Scientist: The target is a Cupin 2 conserved barrel domain protein from bacteria: MQLQTGNLFSFEGTRGVDERIDMLVTGRHVNVERIVSMGHASPEGFWYDDSRAEWVVLLSGAAALEFEEDSMLHDMSPGDYVLIEPHCRHRVAWTHAEEPTVWLAIYCER

The starting antibody Fv, numbered sequentially along each chain, is: VH: QVQLQQSGPRLVRPSQTLSLTCAISGDSDPSKGFSVSWIRQSPSRGLEWLGRTVVSYKISNDYAVSVKSRITVNPDTSRNQFTLQLNSVTPEDTALYYCARSDGEGYRVSPSDFQYWGQGTLVTVSS VL: QSALTQPASVSGSPGQSITISCTGTSSDVSNLLNVNWYQQHPDKAPKVLLYEVYNRASGVSSRFSGSKSGNTASLTISGLQAEDQADYHCSSDLNQTQAVFGGGTKLTVL

Here is the predicted structure of the unmutated complex.
């Protein structure tokens, strides 16, 4: 049996238009992914509206989330997490422009 | 009940551009991204993924390294049509071409999960 | 060759169980986090059987099951029937944006 091991802070490059997204666990009812952003944000007018619940933690860097039902940005620092319920509309308002922001996201079906 | 219908010419001369269109109909879940891939099949190479368009929080294209210099995928999301263009074809591009759709889990779309397939278009490249 | 290796052919008798392997041959696919299986009868498009290693597509018989160990995924067909005679393909993620197929396996029902 081989152990599947890694380090969430080990990655190569975040340059380019899109975030780096690596699937770490893929299952019937849960997905786990590491996301690396640098200055990335949701396009103007776009809102995520996922049918799954999302538990997301910021591991390094800085970002802010925006929720359609809330007029204030939700700032995130390393260690902060959010549980986003299904169909809770949200977007990434900004991520740190000069250093990588590393997220761990867990998507669950009830 | 997603359906994919392919169209395009079956004979292309060497050095010309192969162009195929995939039209998609049926239900969609607006809370999910999706992709449309082009895949070809030949006796010598089996199934070969060529590229895709991902329609999610934004529209993007990804291409296989082997054809990246010659391929373009053109989305027309208003008509739900996706066009493959492969330039400078040779007889080695003769194959049965498929389009295939993947629905994502949320806004992430696996590059290799092909849930719905078109009927296939046999394209022959010869002079 | 493909980064995924399948046996060229397998055979079995009605009622038996057979297994078709799909092995990652490079570090890019060695974990096989996402493996999908397709059945293809002559002159037909491939039809998805299994996705994400274990999950049967809608309408697929429970005779078809998936597993993985290390860098090898397996499709098992139990209670083999004449109509199972077909080509079988696996696919996996080469990376975040690219796919790869195995070379295909011809199943002969004796």
């Amino acid at each position: 049996m081989q152990l599947q091991t890694g380090n969430l802070f080990s990655f190569e490059g975040t340059r380019g238009v899109d975030e780096r997204i690596d699937m770490l666990v893929t299952g019937r009812h849960v997905n786990v992914e590491r996301i690396v952003s640098m200055g990335h944000a949701s396009p103007e007018g776009f809102w995520y509206d996922d049918s799954r619940a999302e538990w997301v933690v910021l591991l390094s860097g800085a970002a802010a989330l925006e929720f359609e039902e809330d007029s204030m940005l939700h700032d995130m620092s390393p260690g902060d997490y959010v549980l986003i319920e299904p169909h809770c509309r949200h977007r990434v308002a900004w991520t740190h422009a000069e250093e990588p922001t590393v997220w761990l996201a867990i998507y669950c079906e009830r | 009940q997603v359906q994919l219908q392919q169209s395009g010419p079956r004979l292309v001369r060497p050095s010309q551009t192969l162009s195929l269109t995939c039209a998609i109909s049926g239900d969609s879940d607006p809370s999910k991204g999706f992709s449309v891939s082009w895949i070809r099949q030949s006796p010598s190479r089996g199934l070969e993924w060529l590229g895709r368009t991902v329609v999610s929080y934004k529209i993007s294209n990804d291409y296989a390294v082997s054809v990246k210099s010659r391929i373009t995928v053109n989305p027309d999301t208003s008509r739900n049509q996706f066009t493959l263009q492969l330039n400078s074809v040779t007889p080695e591009d003769t194959a049965l071409y498929y389009c295939a759709r993947s629905d994502g889990e949320g806004y992430r779309v696996s590059p290799s999960d092909f849930q719905y397939w078109g009927q296939g278009t046999l394209v022959t490249v010869s002079s | 060759q493909s980064a995924l290796t399948q046996p060229a052919s397998v055979s079995g008798s009605p009622g038996q169980s057979i297994t078709i392997s799909c092995t990652g041959t490079s570090s890019d696919v060695s974990n096989l986090l996402n493996v999908n299986w397709y059945q293809q009868h002559p002159d037909k498009a491939p039809k998805v059987l299994l996705y994400e290693v274990y999950n049967r597509a809608s309408g697929v018989s429970s005779r078809f099951s998936g597993s993985k160990s290390g860098n090898t995924a397996s499709l098992t067909i139990s209670g083999l029937q004449a109509e199972d005679q077909a080509d079988y393909h696996c696919s996996s993620d080469l990376n975040q944006t690219q796919a790869v197929f195995g070379g295909g396996t011809k199943l002969t029902v004796l």

Colleague: All the structures and binding effects we discuss are predicted by computation, not measured in a laboratory.

Scientist: What does light-chain N55D, in CDR-L2, do?

Colleague: Predicted affinity stays about the same. Asn55 only grazes target Arg28, and so does aspartate, although the pose shifts. The opposite charges form no salt bridge. The starting design remains our template, the best so far and the base for the next change.

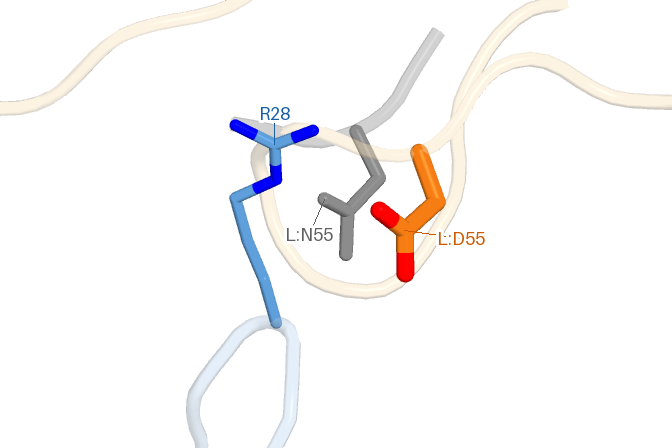
Light-chain N55D is shown with the old side chain in gray, the new one in orange and target Arg28 in blue. These views use one predicted model apiece and draw its polar contacts as dashes; only those that persist from model to model count as bonds in the text.

Scientist: And heavy-chain R108F, in CDR-H3?

Colleague: That design is predicted to bind far worse, so the template stands. Arg108 lies against target Ile21 and Glu33 and forms a salt bridge with the latter. Phenylalanine cannot supply that charge, but the design has no reliable pose, so its contacts are unknown.

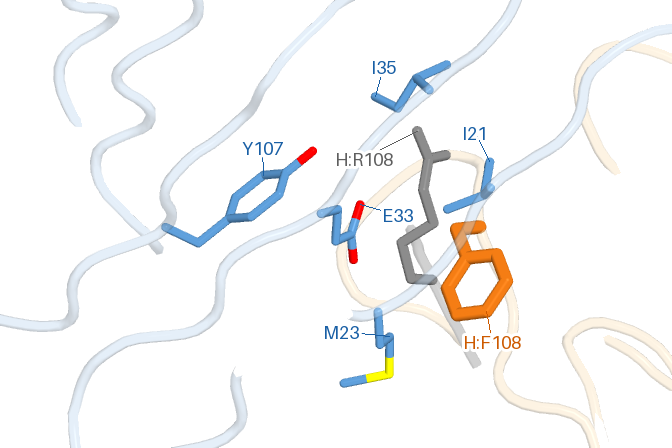
Heavy-chain R108F is shown with target Ile21, Met23 and Glu33.

Scientist: What about its neighbor, heavy-chain Y107H?

Colleague: The modelled interface improves, and this becomes the template. Tyrosine rests on target Phe46 and Tyr48 and hydrogen-bonds to the Asp49 backbone. Histidine sits against target Ile35 and Tyr48 and hydrogen-bonds to Tyr48 and Glu54, so a smaller polar ring may suit this partly acidic site. Light-chain Leu33 also gains contact with target Val25.

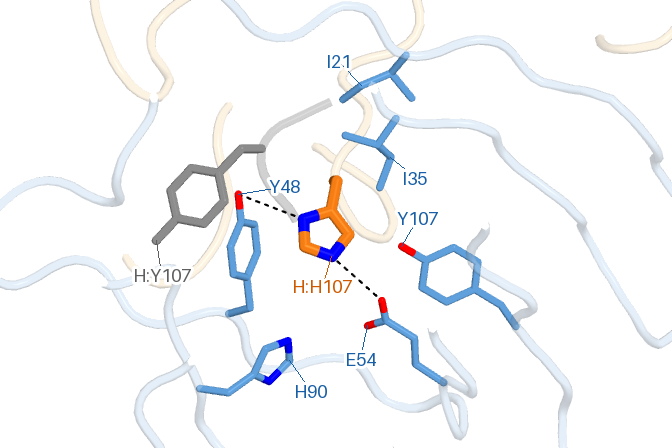
Heavy-chain Y107H is shown with target Ile35, Tyr48 and Glu54, the old binder overlaid on the new pose.

Scientist: How does heavy-chain S31W fare in CDR-H1?

Colleague: Predicted binding is essentially unchanged, and Ser31 stays. Serine's hydrogen bond to the target Trp47 backbone gives way to packing against Phe46, Trp47 and Arg89, while heavy-chain His107 gains a hydrogen bond to target Tyr107. The gains and the loss may cancel.

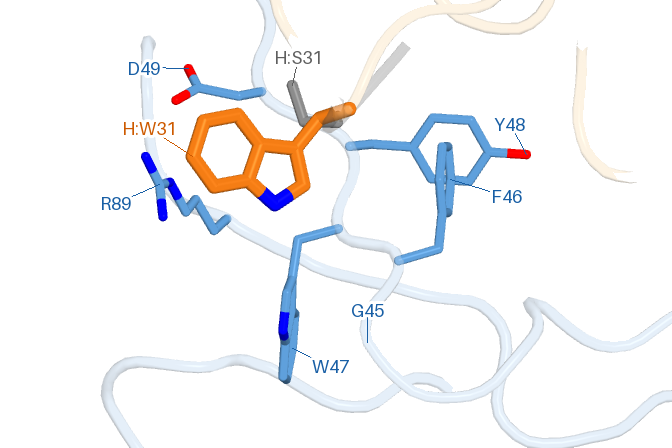
Heavy-chain S31W is shown with target Phe46, Trp47 and Arg89.

Scientist: What does heavy-chain R108F do with His107 beside it?

Colleague: Predicted affinity again falls sharply, and Arg108 is kept. Here arginine lies against target Ile21, Met23 and Glu33 without a salt bridge, so losing that bridge cannot be the whole explanation. The phenylalanine design still cannot be placed with confidence.

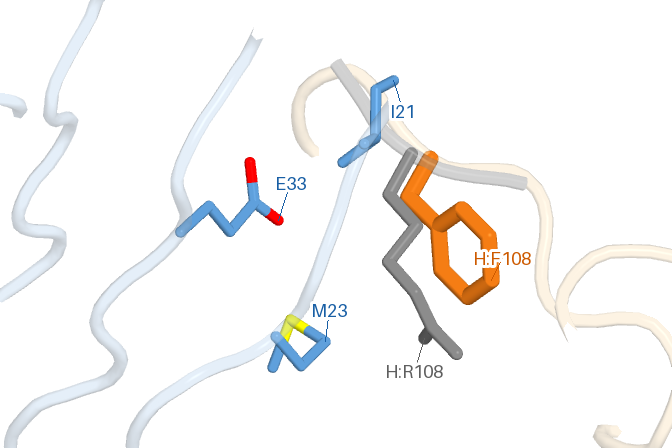
Heavy-chain R108F is shown with target Ile21, Met23 and Glu33.

Scientist: Suppose heavy-chain H107L comes with light-chain Q96V, in CDR-L3?

Colleague: The pair is predicted to weaken binding greatly and is dropped. Neither nonpolar side chain can reproduce the hydrogen bonds from His107 to target Tyr48 and Glu54, or from Gln96 to target Asp22. No dependable pose emerges, and neither change can be blamed alone.

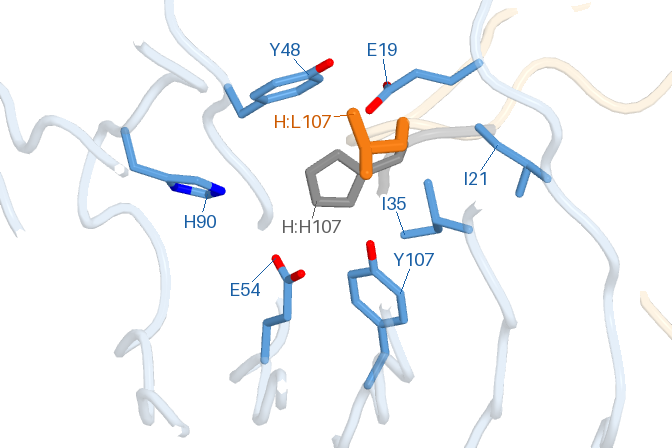
Heavy-chain H107L is shown with target Ile35, Tyr48 and Glu54.

Scientist: And heavy-chain G106W, in CDR-H3?

Colleague: The modelled interface deteriorates, so glycine stays. Its backbone hydrogen-bonds to target Asp50, whereas tryptophan loses that bond and merely brushes target Glu33, Asp50 and Tyr107. The loop may accommodate bulk poorly here.

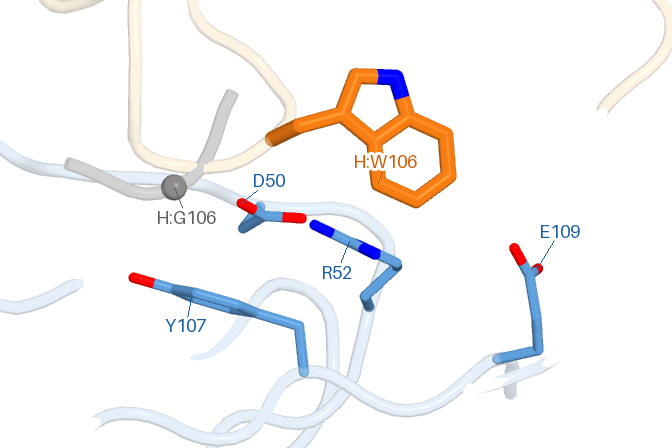
Heavy-chain G106W is shown with target Asp50, Arg52 and Tyr107.

Scientist: Heavy-chain E105R reverses a charge in that loop. What happens?

Colleague: Predicted affinity rises, and Arg105 joins the template. Glutamate forms a salt bridge with target Arg52. Arginine still lies against Arg52, despite their like charges, and bridges to target Glu109 instead. That new pairing presumably outweighs the repulsion.

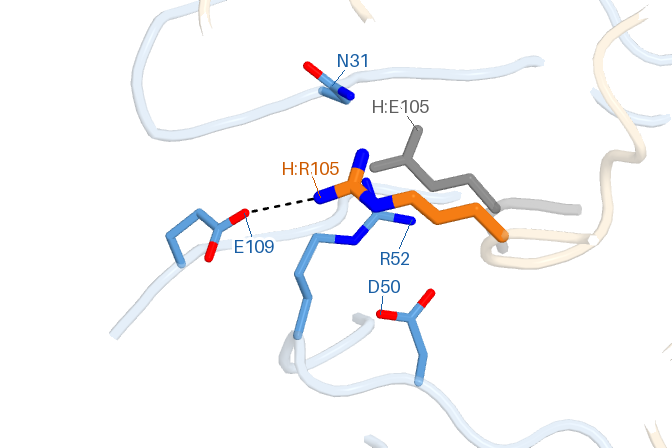
Heavy-chain E105R is shown with target Arg52 and Glu109.

Scientist: What about light-chain N31R, in CDR-L1?

Colleague: It is predicted to bind about as well as the template, which is retained. Both asparagine and arginine only skim target Gln4, so the added charge finds no partner.

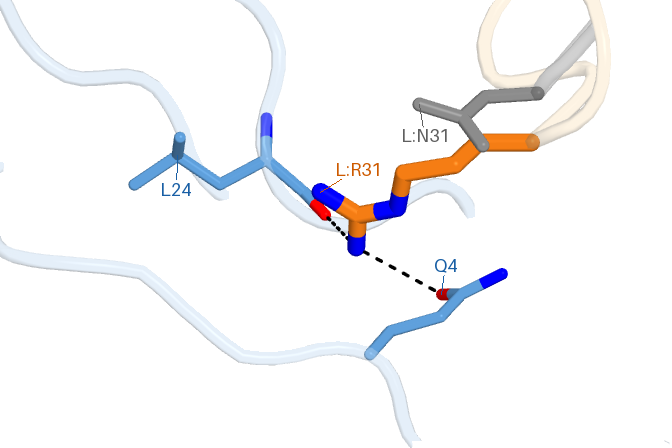
Light-chain N31R is shown with target Gln4 and Leu24.

Scientist: How does heavy-chain H107F compare?

Colleague: It is predicted to diminish binding, so His107 stays. Phenylalanine preserves the packing against target Ile35 and Tyr48 and the backbone hydrogen bond to target Tyr107, but loses the hydrogen bond to Glu54. That suggests packing is only part of this position's job.

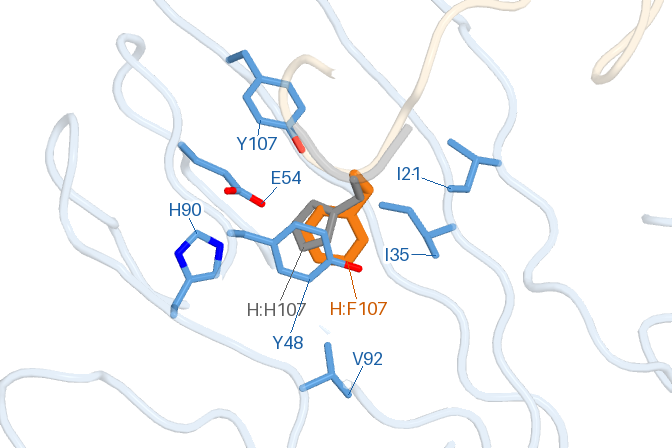
Heavy-chain H107F is shown with target Ile35, Tyr48 and Glu54.

Scientist: And heavy-chain R105N?

Colleague: Predicted affinity falls, and the template holds. Asparagine hydrogen-bonds to target Arg52 and removes the repulsion, but gives up the Glu109 salt bridge. New contacts elsewhere apparently cannot compensate: heavy-chain His107 with target Tyr107, light-chain Asn31 with target Gln4, and light-chain Lys68 with the target Thr26 backbone.

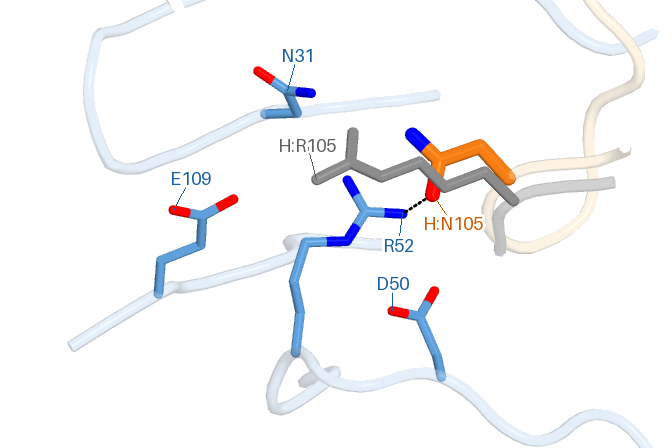
Heavy-chain R105N is shown with target Arg52 and Glu109.

Scientist: What if heavy-chain R105N is combined with G33A, in CDR-H1?

Colleague: This design is also predicted to bind worse than the template, and neither change is kept. Asn105 again trades the bridge to target Glu109 for a hydrogen bond to Arg52. Gly33 grazes target Phe46, while alanine makes no consistent contact.

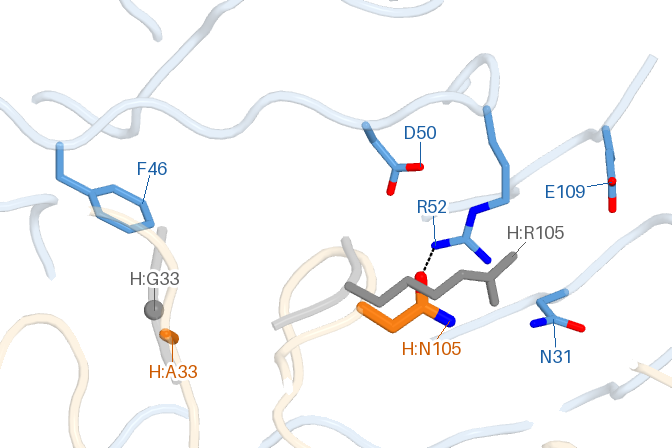
Heavy-chain R105N and G33A are shown with target Phe46, Arg52 and Glu109.

Scientist: What does heavy-chain R105Y do?

Colleague: It is predicted to weaken binding, so Arg105 remains. Tyrosine rests against target Arg52, and light-chain Lys68 gains a hydrogen bond to the target Thr26 backbone. Like glutamate and asparagine, though, tyrosine lacks the bridge to target Glu109, which is probably arginine's advantage.

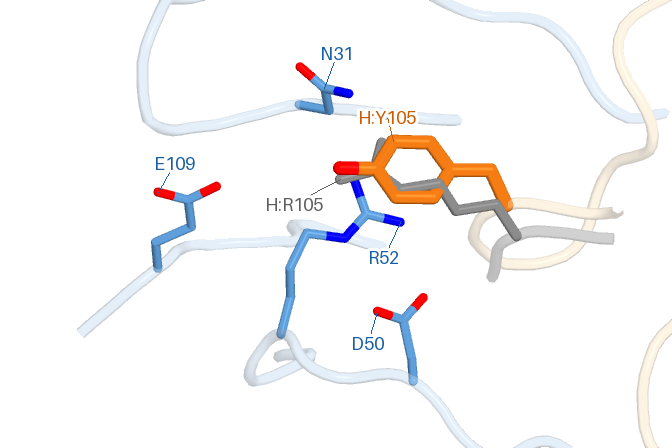
Heavy-chain R105Y is shown with target Arg52 and Glu109.

Scientist: And heavy-chain G106Y?

Colleague: The modelled interface deteriorates, and Gly106 stays. Tyrosine keeps the backbone bond to target Asp50, packs against target Asp50, Arg52 and Tyr107, and hydrogen-bonds to Arg52. Heavy-chain His107 gains contacts too. However, heavy-chain Arg105 loses both target Arg52 and Glu109, so the ring seems to displace a more valuable neighbor.

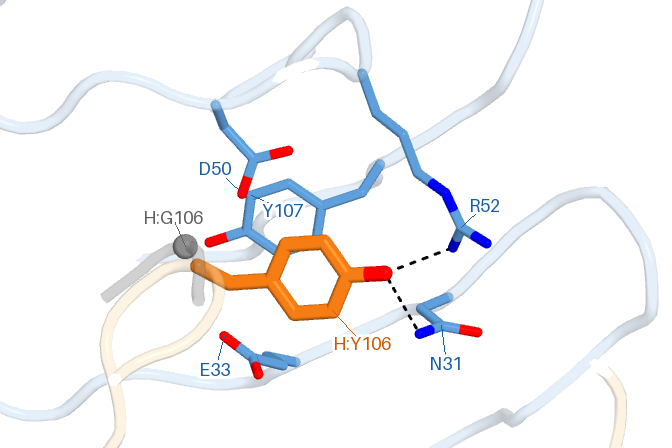
Heavy-chain G106Y is shown with target Asp50, Arg52 and Tyr107.

Scientist: How does heavy-chain H107R fare?

Colleague: It is predicted to strengthen binding and becomes the template. Arginine keeps the packing against target Ile35 and Tyr48, reaches Val92 and Trp103, and replaces histidine's hydrogen bonds with a salt bridge to Glu19. Its long chain and charged tip seem to suit a hydrophobic site bordered by acids. Elsewhere, heavy-chain Ser60 meets target Val17, and heavy-chain Lys58 loses its bridge to target Asp18.

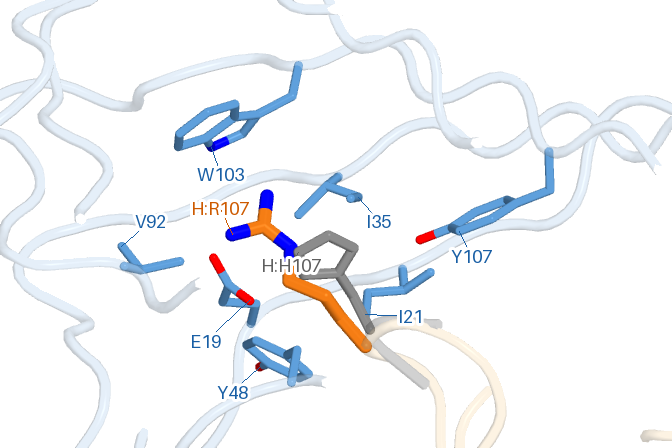
Heavy-chain H107R is shown with target Glu19, Ile35, Tyr48, Val92 and Trp103.

Scientist: What about heavy-chain G33R together with K58Y, in CDR-H2?

Colleague: The pair is predicted to boost binding, and both enter the template. Arg33 lies against target Phe46 and Tyr48, where glycine hardly reaches Phe46. Tyr58 keeps lysine's contact with target Val17 and adds packing and a hydrogen bond with Asp18. Light-chain Gln96 moves from target Asp22 to Ile21 and the Glu19 backbone, while heavy-chain Ser60 and Arg107 lose target Val17 and Val92, respectively. Fuller packing against the target's loops may explain the gain, but the credit cannot be divided.

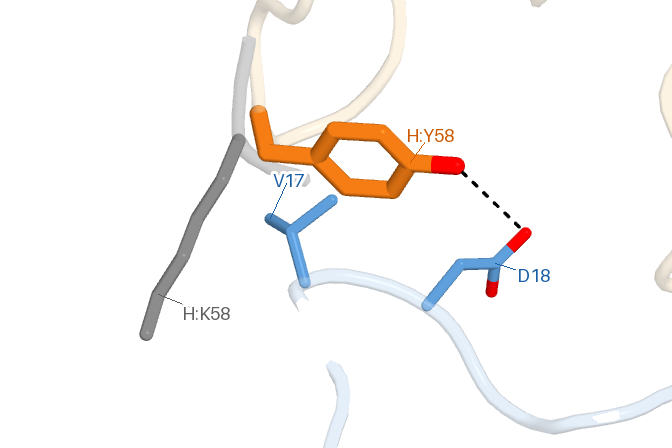
Heavy-chain K58Y is shown with target Val17 and Asp18.

Scientist: And light-chain N31R with N34V, both in CDR-L1?

Colleague: Predicted affinity holds about level, so the template is unchanged. Arg31 keeps asparagine's hydrogen bond to target Gln4, packs against it and bonds to the Leu24 backbone. Val34 touches target Met23 as Asn34 does, and heavy-chain Tyr57 gains a hydrogen bond to the target Ala41 backbone. The contacts do not explain why these additions bring no benefit.

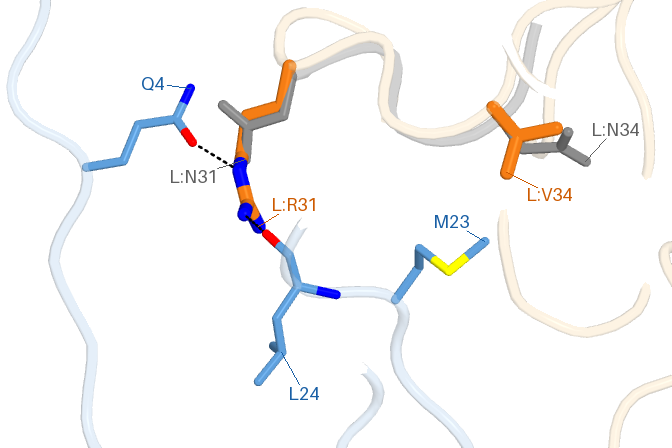
Light-chain N31R and N34V are shown with target Gln4, Met23 and Leu24.

Scientist: Which design is best overall?

Colleague: The one carrying heavy-chain G33R, K58Y, E105R and Y107R, which is predicted to bind far better than the start and has a confidently modelled interface: VH: QVQLQQSGPRLVRPSQTLSLTCAISGDSDPSKRFSVSWIRQSPSRGLEWLGRTVVSYYISNDYAVSVKSRITVNPDTSRNQFTLQLNSVTPEDTALYYCARSDGRGRRVSPSDFQYWGQGTLVTVSS VL: QSALTQPASVSGSPGQSITISCTGTSSDVSNLLNVNWYQQHPDKAPKVLLYEVYNRASGVSSRFSGSKSGNTASLTISGLQAEDQADYHCSSDLNQTQAVFGGGTKLTVL

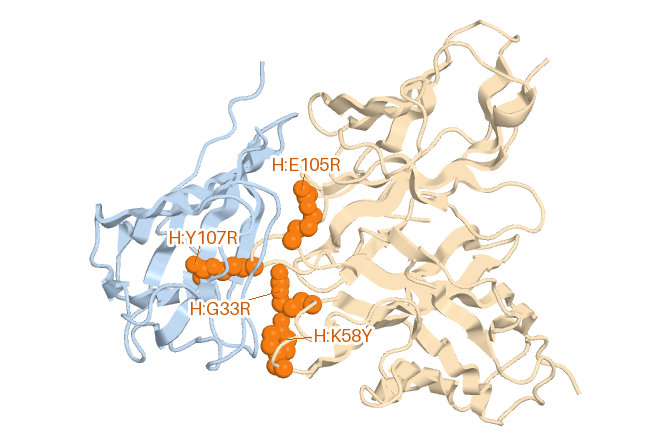
The final complex is shown with the target in pale blue, the binder in pale orange and side chains that differ from the start as orange spheres.

Scientist: So what does this target want from a binder?

Colleague: The predictions favor a CDR-H3 that combines packing with positive charge. Heavy-chain Arg105 reaches target Glu109, heavy-chain Arg107 pairs with target Glu19 while lying against Ile35, Tyr48 and Trp103, and heavy-chain Arg108 covers target Ile21 and Met23. Heavy-chain position 106 does best as glycine, its backbone bonded to target Asp50.

Around that loop, they favor heavy-chain Arg33 and Tyr58 as a pair, against target Phe46 and Tyr48 and target Val17 and Asp18, respectively. Heavy-chain Tyr57 and light-chain Leu33, Tyr54 and Gln96 also line the interface, though none is varied alone.

They argue against bulky rings at heavy-chain 106, phenylalanine at 108, purely nonpolar side chains at 107 and giving up the salt bridge at 105. The changes at heavy-chain 31 and light-chain 31, 34 and 55 make little predicted difference, even where they add contacts.